# Side-chain replacements in a minibinder against NADH-quinone oxidoreductase subunit C

The target was NADH-quinone oxidoreductase subunit C from Bacillota, or possibly one domain of it.

Target sequence: MSQPLLDKVLNKIEELSGLEVVIESKLNFEEPFLIIDSENWKADIPQMLRDDEELRFDFLCCLTGVDYEEHMEVIYNFYSMELDHYLCIKVKTPRSNPKVISVQPIWRTADWHEREAYDLLGIEFSGHPNLKRILLDDDWEGHPLRKDYKFNKEEMGLS

Starting binder sequence: SKKEELFYKSEMAQIKRVVKLGKKFGKLSPYLKAFIENIEEHEDEYPKSSKSLQKILKEILKENQ

A model of the two together, with the target as the first chain:
């Protein structure tokens, strides 16, 4: 059952950093779901998620940035191929200075996904080895997935 | 297996996102190539079924050149 997994994840976070780092926890469609503030999302938590023998989140399925106008989030979908279980973590960051740690040293597949979120949303990933644009040209102005971004024909390659 | 099916669904959703964004910004070919290269460079962190997804991505790239 998914509730024992949620409880297990929460207990291990409590042992490591204290439960106050978790803003919200619940089952979402019977899968564990957590919200953590970016100030409390330090490398020890994701490292534990990967290395803990009862958690073993060895596969990062998805890393996505989202602009909610009042704040931004980085959404992580973790899976354990060994233990066959899922975890979703949302890391909240201020929209005015969106910054989270890079998890690329822990899941190397995050390299591309973090660059995508940086490129399109302007979220900084502290410790990423080569954080630069991956889709848009280096001289592209702004971050087009932001909710207040203004498109024009020159930026869409129509000029 | 059920693990491979869930992985496949997740990867198909991600492929659709990549195609949509690539088309929106007129950068589909380089964006697909970058996504394929990331999978290939980190293949040991993906399940075996990722080879089928790489084939799908390469076919999409070929069809949209």
């Amino acid at each position: 059952m998914s509730q024992p997994l949620l409880d297990k994840v929460l207990n291990k976070i409590e042992e490591l950093s204290g439960l106050e780092v978790v803003i919200e926890s619940k089952l979402n469609f019977e899968e564990p779901f957590l919200i953590i503030d970016s100030e409390n999302w330090k490398a020890d938590i994701p490292q534990m998620l990967r290395d803990d023998e009862e958690l073993r989140f060895d596969f990062l399925c998805c890393l996505t940035g989202v602009d909610y106008e009042e704040h931004m989030e980085v959404i992580y979908n973790f899976y354990s191929m060994e233990l066959d279980h899922y975890l979703c973590i949302k890391v909240k960051t201020p929209r005015s200075n969106p910054k989270v740690i890079s998890v690329q040293p822990i899941w190397r597949t995050a390299d591309w996904h973090e660059r995508e979120a940086y490129d399109l949303l302007g979220i900084e990933f502290s410790g990423h080895p080569n954080l630069k644009r991956i889709l848009l040209d280096d001289d592209w102005e702004g971050h087009p997935l932001r909710k207040d971004y203004k498109f024009n024909k020159e930026e869409m390659g129509l000029s | 297996s059920k693990k491979e099916e869930l992985f496949y669904k997740s990867e198909m959703a991600q492929i659709k996102r990549v195609v949509k964004l690539g088309k929106k910004f007129g950068k589909l070919s380089p964006y697909l190539k970058a996504f394929i290269e990331n999978i290939e460079e980190h293949e040991d962190e993906y399940p075996k079924s990722s080879k089928s997804l790489q084939k799908i991505l390469k076919e999409i790239l070929k069809e949209n050149q």

All structures, and the effects of every sequence change, were predicted by computation rather than measured.

## Step 1: Tyr31Arg

Against the target, the Tyr31Arg variant was predicted to perform worse than the starting design, which remained the incumbent. On the binder's second helix, Tyr31 had rested against target Trp112, Glu116 and Leu135 and hydrogen-bonded to Glu116. Arginine could in principle pair with that glutamate, but no reliable binding arrangement emerged, suggesting that charge could not substitute for the ring.

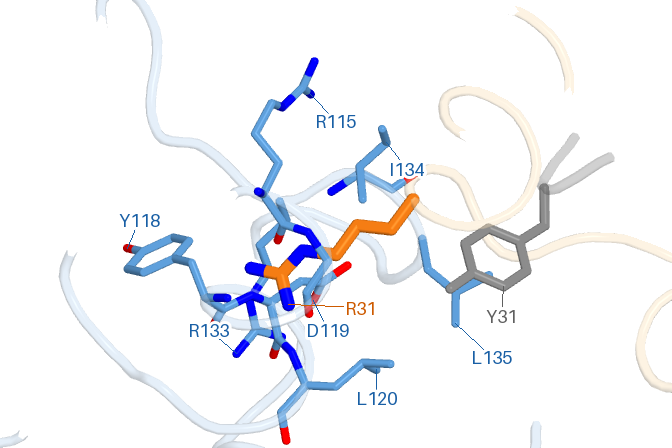
Tyr31Arg laid onto the earlier pose, with the old side chain gray, the new one orange and target residues, including Glu116 and Leu135, blue. The close-ups each come from a single predicted structure, whose polar contacts are dashed; the description keeps to bonds found in a majority of the models.

## Step 2: Lys24Gly

The replacement modelled here was Lys24Gly, and it appeared to impair binding. Lys24, on the binder's first helix, had leaned on target Phe151, whereas the variant could not be placed with confidence. Glycine removes the side chain and tends to destabilize helices, and either effect may have mattered.

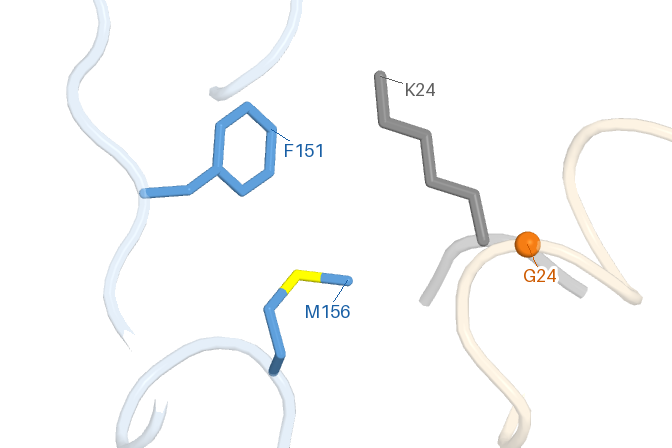
Lys24Gly laid onto the earlier pose, beside target Phe151 and Met156.

## Step 3: Glu45Leu

Next to the incumbent, the Glu45Leu variant was expected to bind less well. Glu45, at the end of the binder's second helix, had contacted target Arg108 and Thr109 and hydrogen-bonded to the Arg108 backbone. The variant's placement was uncertain, perhaps because a leucine side chain offers neither that bond nor a charge complementary to arginine.

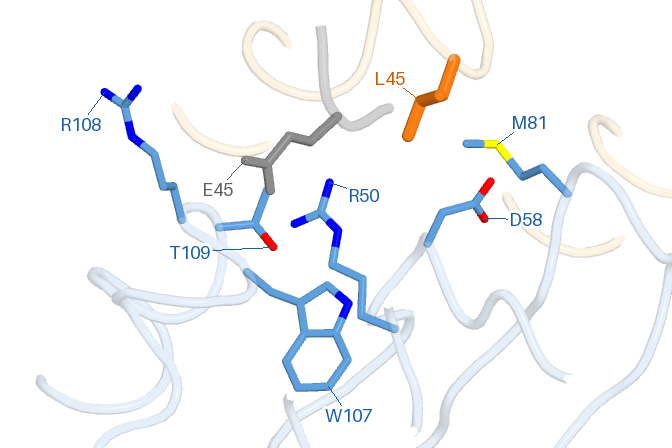
Glu45Leu superimposed on the earlier pose, near target Arg108 and Thr109.

## Step 4: Tyr31Leu

The computed verdict on Tyr31Leu was that it was detrimental, and no dependable complex emerged. Leucine preserved hydrophobic character but lacked both the broad ring that had met target Trp112 and Leu135 and the hydroxyl suited to target Glu116. Together with step 1, this suggested that the site favored tyrosine's combination of aromatic packing and hydrogen bonding.

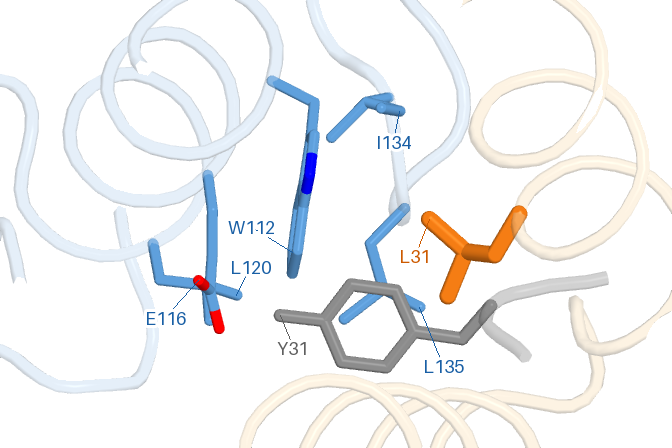
Tyr31Leu among target Trp112, Glu116 and Leu135.

## Step 5: Arg17Ile

Against the target, Arg17Ile performed worse than the incumbent in the prediction. Arg17, on the binder's first helix, had formed a salt bridge with target Glu116. With isoleucine the binding mode was unresolved, plausibly because a short, nonpolar side chain left that carboxylate without its countercharge.

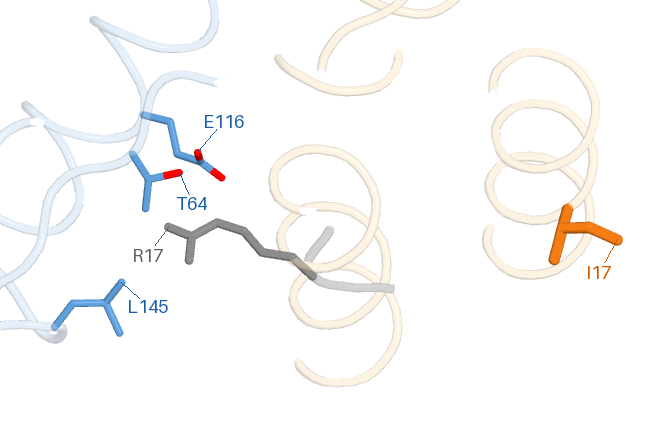
Arg17Ile laid onto the earlier pose, near target Thr64, Glu116 and Leu145.

## Step 6: Leu6Val

When Leu6Val was modelled, it appeared to enhance binding, and the variant became the incumbent. Leu6, early in the binder's first helix, had only grazed target Tyr86, whereas valine settled against target Tyr79. Binder Lys2 gained a salt bridge with target Asp84 and binder Phe7 reached target Met81, although binder Pro47 left target Phe59. The shorter side chain may have let this end of the helix sit more snugly.

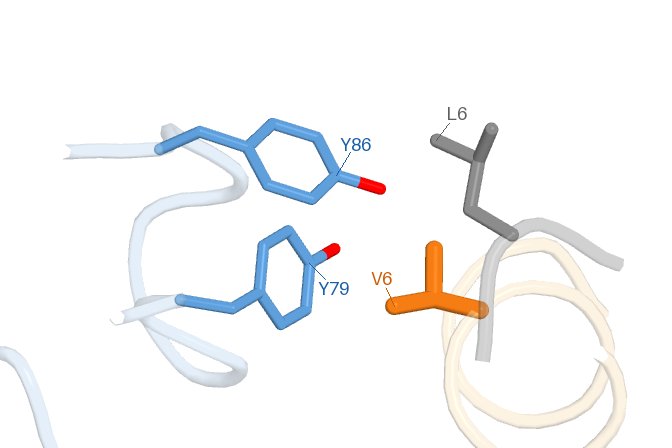
Leu6Val beside target Tyr79 and Tyr86.

## Step 7: His42Trp + Tyr46Ser

Compared with the incumbent, His42Trp + Tyr46Ser was predicted to bind far worse. His42, on the binder's second helix, had touched target Arg108 and Thr109 and hydrogen-bonded to the Arg108 backbone, while Tyr46, in the following loop, had covered target Phe59 and Thr109. The variant had no convincing placement. Excess bulk at 42 or lost aromatic packing at 46 could have been responsible.

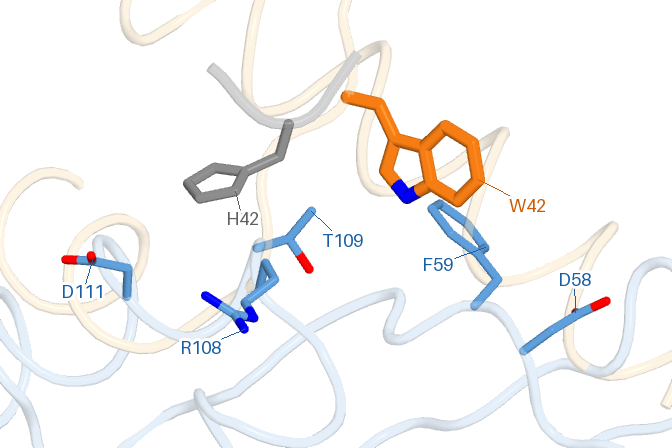
His42Trp superimposed on the earlier pose, near target Arg108, Thr109 and Asp111.

## Step 8: Lys2Asn + Tyr31Asn

The prediction judged Lys2Asn + Tyr31Asn severely detrimental and left its position on the target in doubt. Asparagine could reproduce neither the salt bridge from binder Lys2 to target Asp84 nor the reach of binder Tyr31 across target Trp112, Glu116, Ile134 and Leu135. The result agreed with the earlier losses at position 31, although the two effects could not be separated.

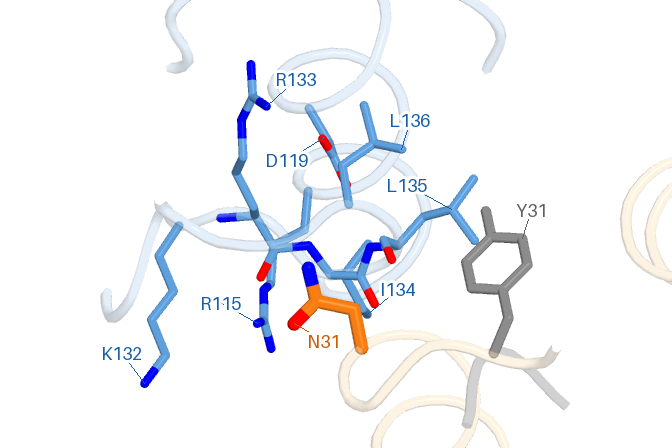
Tyr31Asn laid onto the earlier pose, near target Arg115, Ile134 and Leu135.

## Step 9: Ser10Glu

Against the target, Ser10Glu was computed to perform far worse than the incumbent. Ser10, on the binder's first helix, had sat against target Phe59 and hydrogen-bonded to the backbone of target Cys61. No trustworthy pose was found with glutamate, probably because so close an approach left little room for a longer, charged side chain.

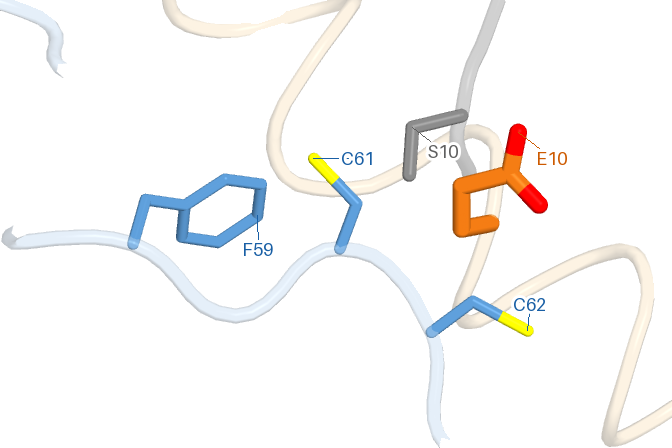
Ser10Glu beside target Phe59, Cys61 and Cys62.

## Step 10: His42Leu

The next replacement modelled, His42Leu, appeared to enhance binding greatly and was carried forward. Leucine stayed against target Arg108 but gave up histidine's hydrogen bond to that residue's backbone and its contact with target Thr109. Elsewhere, binder Lys2 moved from target Asp84 to bond with the Met81 backbone, binder Val6 gained target Phe59, and binder Phe7 lost target Met81. A nonpolar residue may have suited the arginine's aliphatic stem better, but the contacts did not explain the size of the gain.

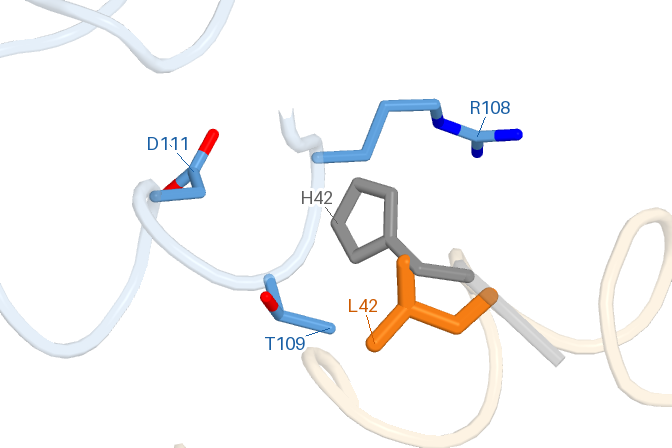
His42Leu beside target Arg108, Thr109 and Asp111.

## Step 11: Asn38Tyr

Next to the incumbent, Asn38Tyr was predicted to bind better, and it was retained. By this stage Asn38, on the binder's second helix, touched only target Trp112. Tyrosine kept that contact, lay against target Thr109 and hydrogen-bonded to its backbone. Its greater reach apparently recovered a bond that asparagine had made in the starting design, while adding packing surface.

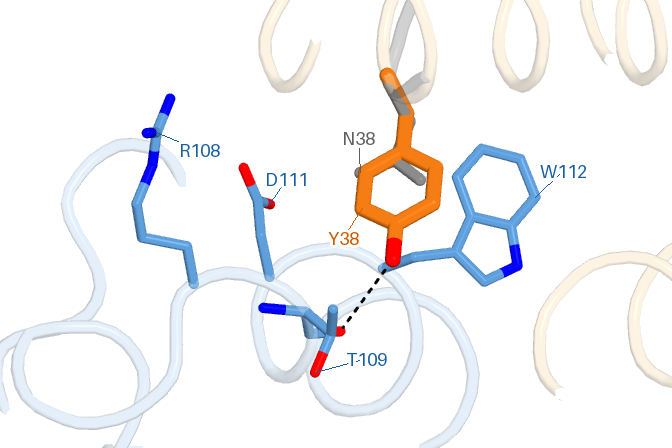
Asn38Tyr beside target Thr109 and Trp112.

## Step 12: Phe35Trp + Tyr46Phe

For Phe35Trp + Tyr46Phe, the computed verdict was unfavorable. On the binder's second helix, Trp35 added target His113 to the existing Trp112 contact, while loop position 46 exchanged a glancing touch on target Phe59 for packing against Met81. The whole binder shifted: among other changes, its Lys2 returned from target Met81 to Asp84, and its Val6 lost target Phe59. The new contacts may not have repaid this displacement, but neither replacement could be blamed alone.

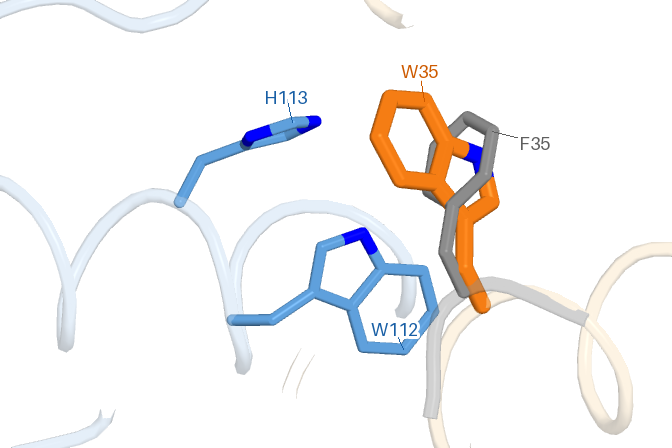
Phe35Trp near target Trp112 and His113, with the old binder laid onto the new pose.

## Step 13: Leu42Phe

Against the target, Leu42Phe was predicted to perform on par with the incumbent, which stayed in place. Phenylalanine kept the contact with target Arg108 and extended to Thr109, while binder Ala34 lost touch with target Ile134. Position 42 thus seemed to accept either hydrophobic side chain.

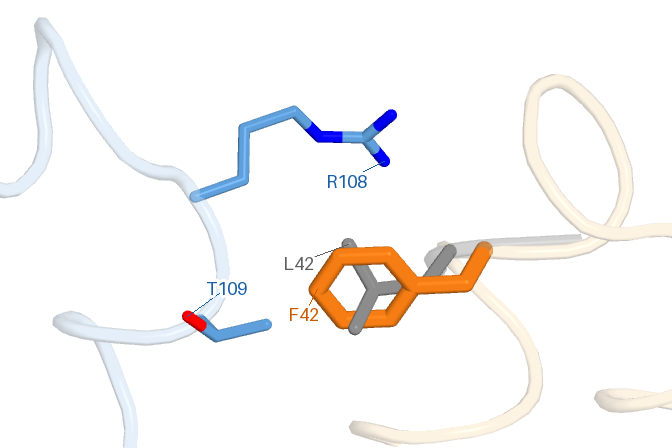
Leu42Phe beside target Arg108 and Thr109.

## Step 14: Leu21Phe + Tyr38Asp

Modelled together, Leu21Phe + Tyr38Asp appeared to impair binding severely. On the binder's first helix, Phe21 kept leucine's contacts with target Glu116 and Leu120 and added Leu145. Binder Asp38 still touched target Trp112, but lost the packing and hydrogen bond at Thr109 and brought a negative charge near Asp111. Those losses and the repulsion offered a plausible explanation, though neither replacement was tested alone.

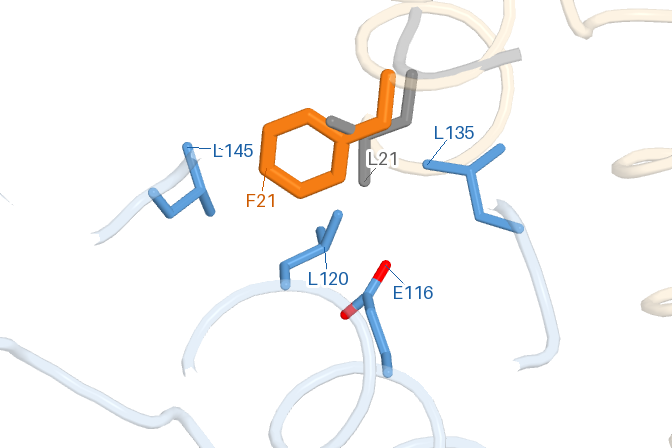
Leu21Phe among target Glu116, Leu120 and Leu145.

## Step 15: Lys27Arg

The Lys27Arg variant was expected to bind about as well as the incumbent and was not adopted. Early in the binder's second helix, both side chains lay on target Leu135 and formed a salt bridge with Asp137. Arginine added a hydrogen bond to the Leu135 backbone, and binder Phe25 gained target Phe151, without evident benefit. Either positive residue seemed sufficient.

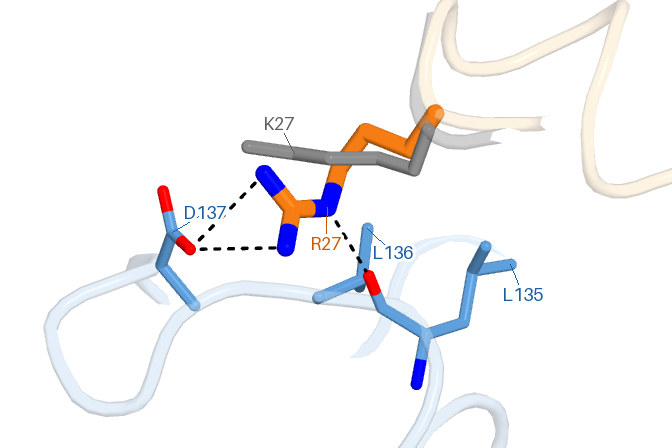
Lys27Arg beside target Leu135, Leu136 and Asp137.

## Step 16: Ala34Thr

The prediction found Ala34Thr detrimental. Ala34, on the binder's second helix, had fitted against target Trp112 and Ile134, whereas threonine kept only Trp112. Binder Gln14 gained target His113, but binder Leu21 lost target Glu116. A larger, beta-branched residue may have suited both the available space and the helix less well.

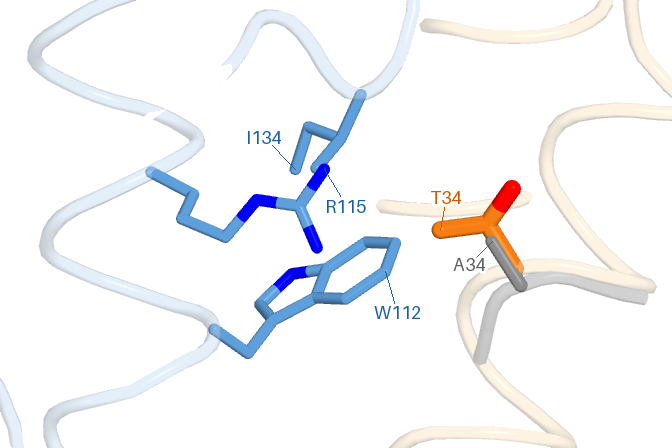
Ala34Thr among target Trp112, Arg115 and Ile134.

## Step 17: Lys3Arg + Leu42Phe

Against the target, Lys3Arg + Leu42Phe was predicted to outperform the incumbent, and both replacements were kept. Near the start of the binder's first helix, Arg3 rested on target Met81 as lysine had, and binder Phe42 again spanned target Arg108 and Thr109. Binder Gln14 gained target His113, while binder Phe7 lost target Thr109. Because Leu42Phe alone had been neutral, the gain pointed to Lys3Arg, by itself or in concert with Phe42, although the contacts did not reveal why.

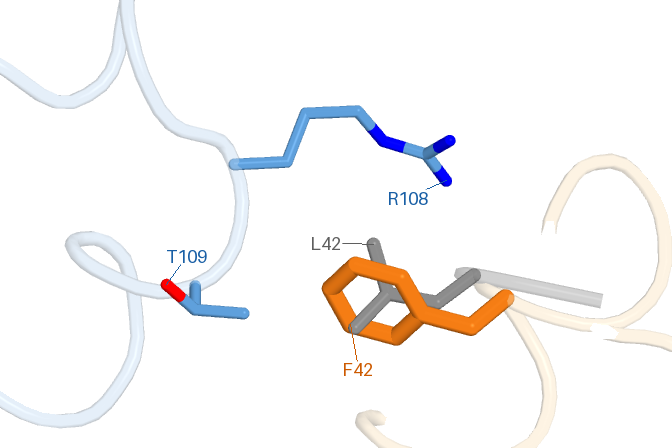
Leu42Phe with target Arg108 and Thr109.

## The resulting design

The best design overall was that of step 17, which carried Lys3Arg + Leu6Val + Asn38Tyr + His42Phe relative to the start. It was predicted to bind far better than the starting design, with a confidently modelled interface.

Final binder sequence: SKREEVFYKSEMAQIKRVVKLGKKFGKLSPYLKAFIEYIEEFEDEYPKSSKSLQKILKEILKENQ

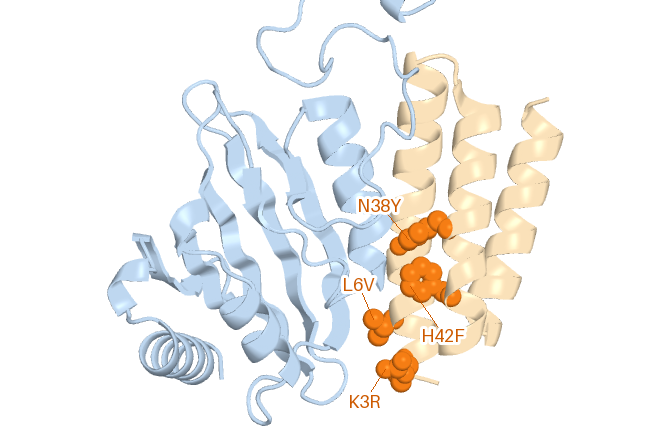
The whole final complex, with the target pale blue, the binder pale orange and the side chains that differ from the start as orange spheres.

## What the predictions favored

The predictions favored two binder helices that surrounded target Trp112 with packing groups and supplied polar partners to target Glu116. Binder Tyr31 served both purposes, supported by a positive Arg17, a small Ala34 and a Tyr38 long enough to reach the backbone of target Thr109. Binder Phe25 covered the hydrophobic patch around target Leu135 and Trp140, though it was never varied, and either lysine or arginine at binder position 27 complemented target Asp137.

Around target Phe59, Tyr79 and Met81, the preferred binder residues were a compact valine at 6, a small hydrogen-bonding serine at 10 and, at least alongside Phe42, arginine at 3. Target Arg108 was best matched by leucine or phenylalanine at binder position 42 with acidic residues nearby, and in the final model it formed salt bridges with binder Asp44 and Glu45.

The predictions argued against replacing binder Tyr31, exchanging the charges at 17 or 45 for aliphatic groups, or placing glutamate at 10, glycine at 24 or threonine at 34. Tryptophan at 35 or 42, loss of binder Tyr46 and an acid at 38 facing target Asp111 also warranted caution, although that evidence came only from paired replacements.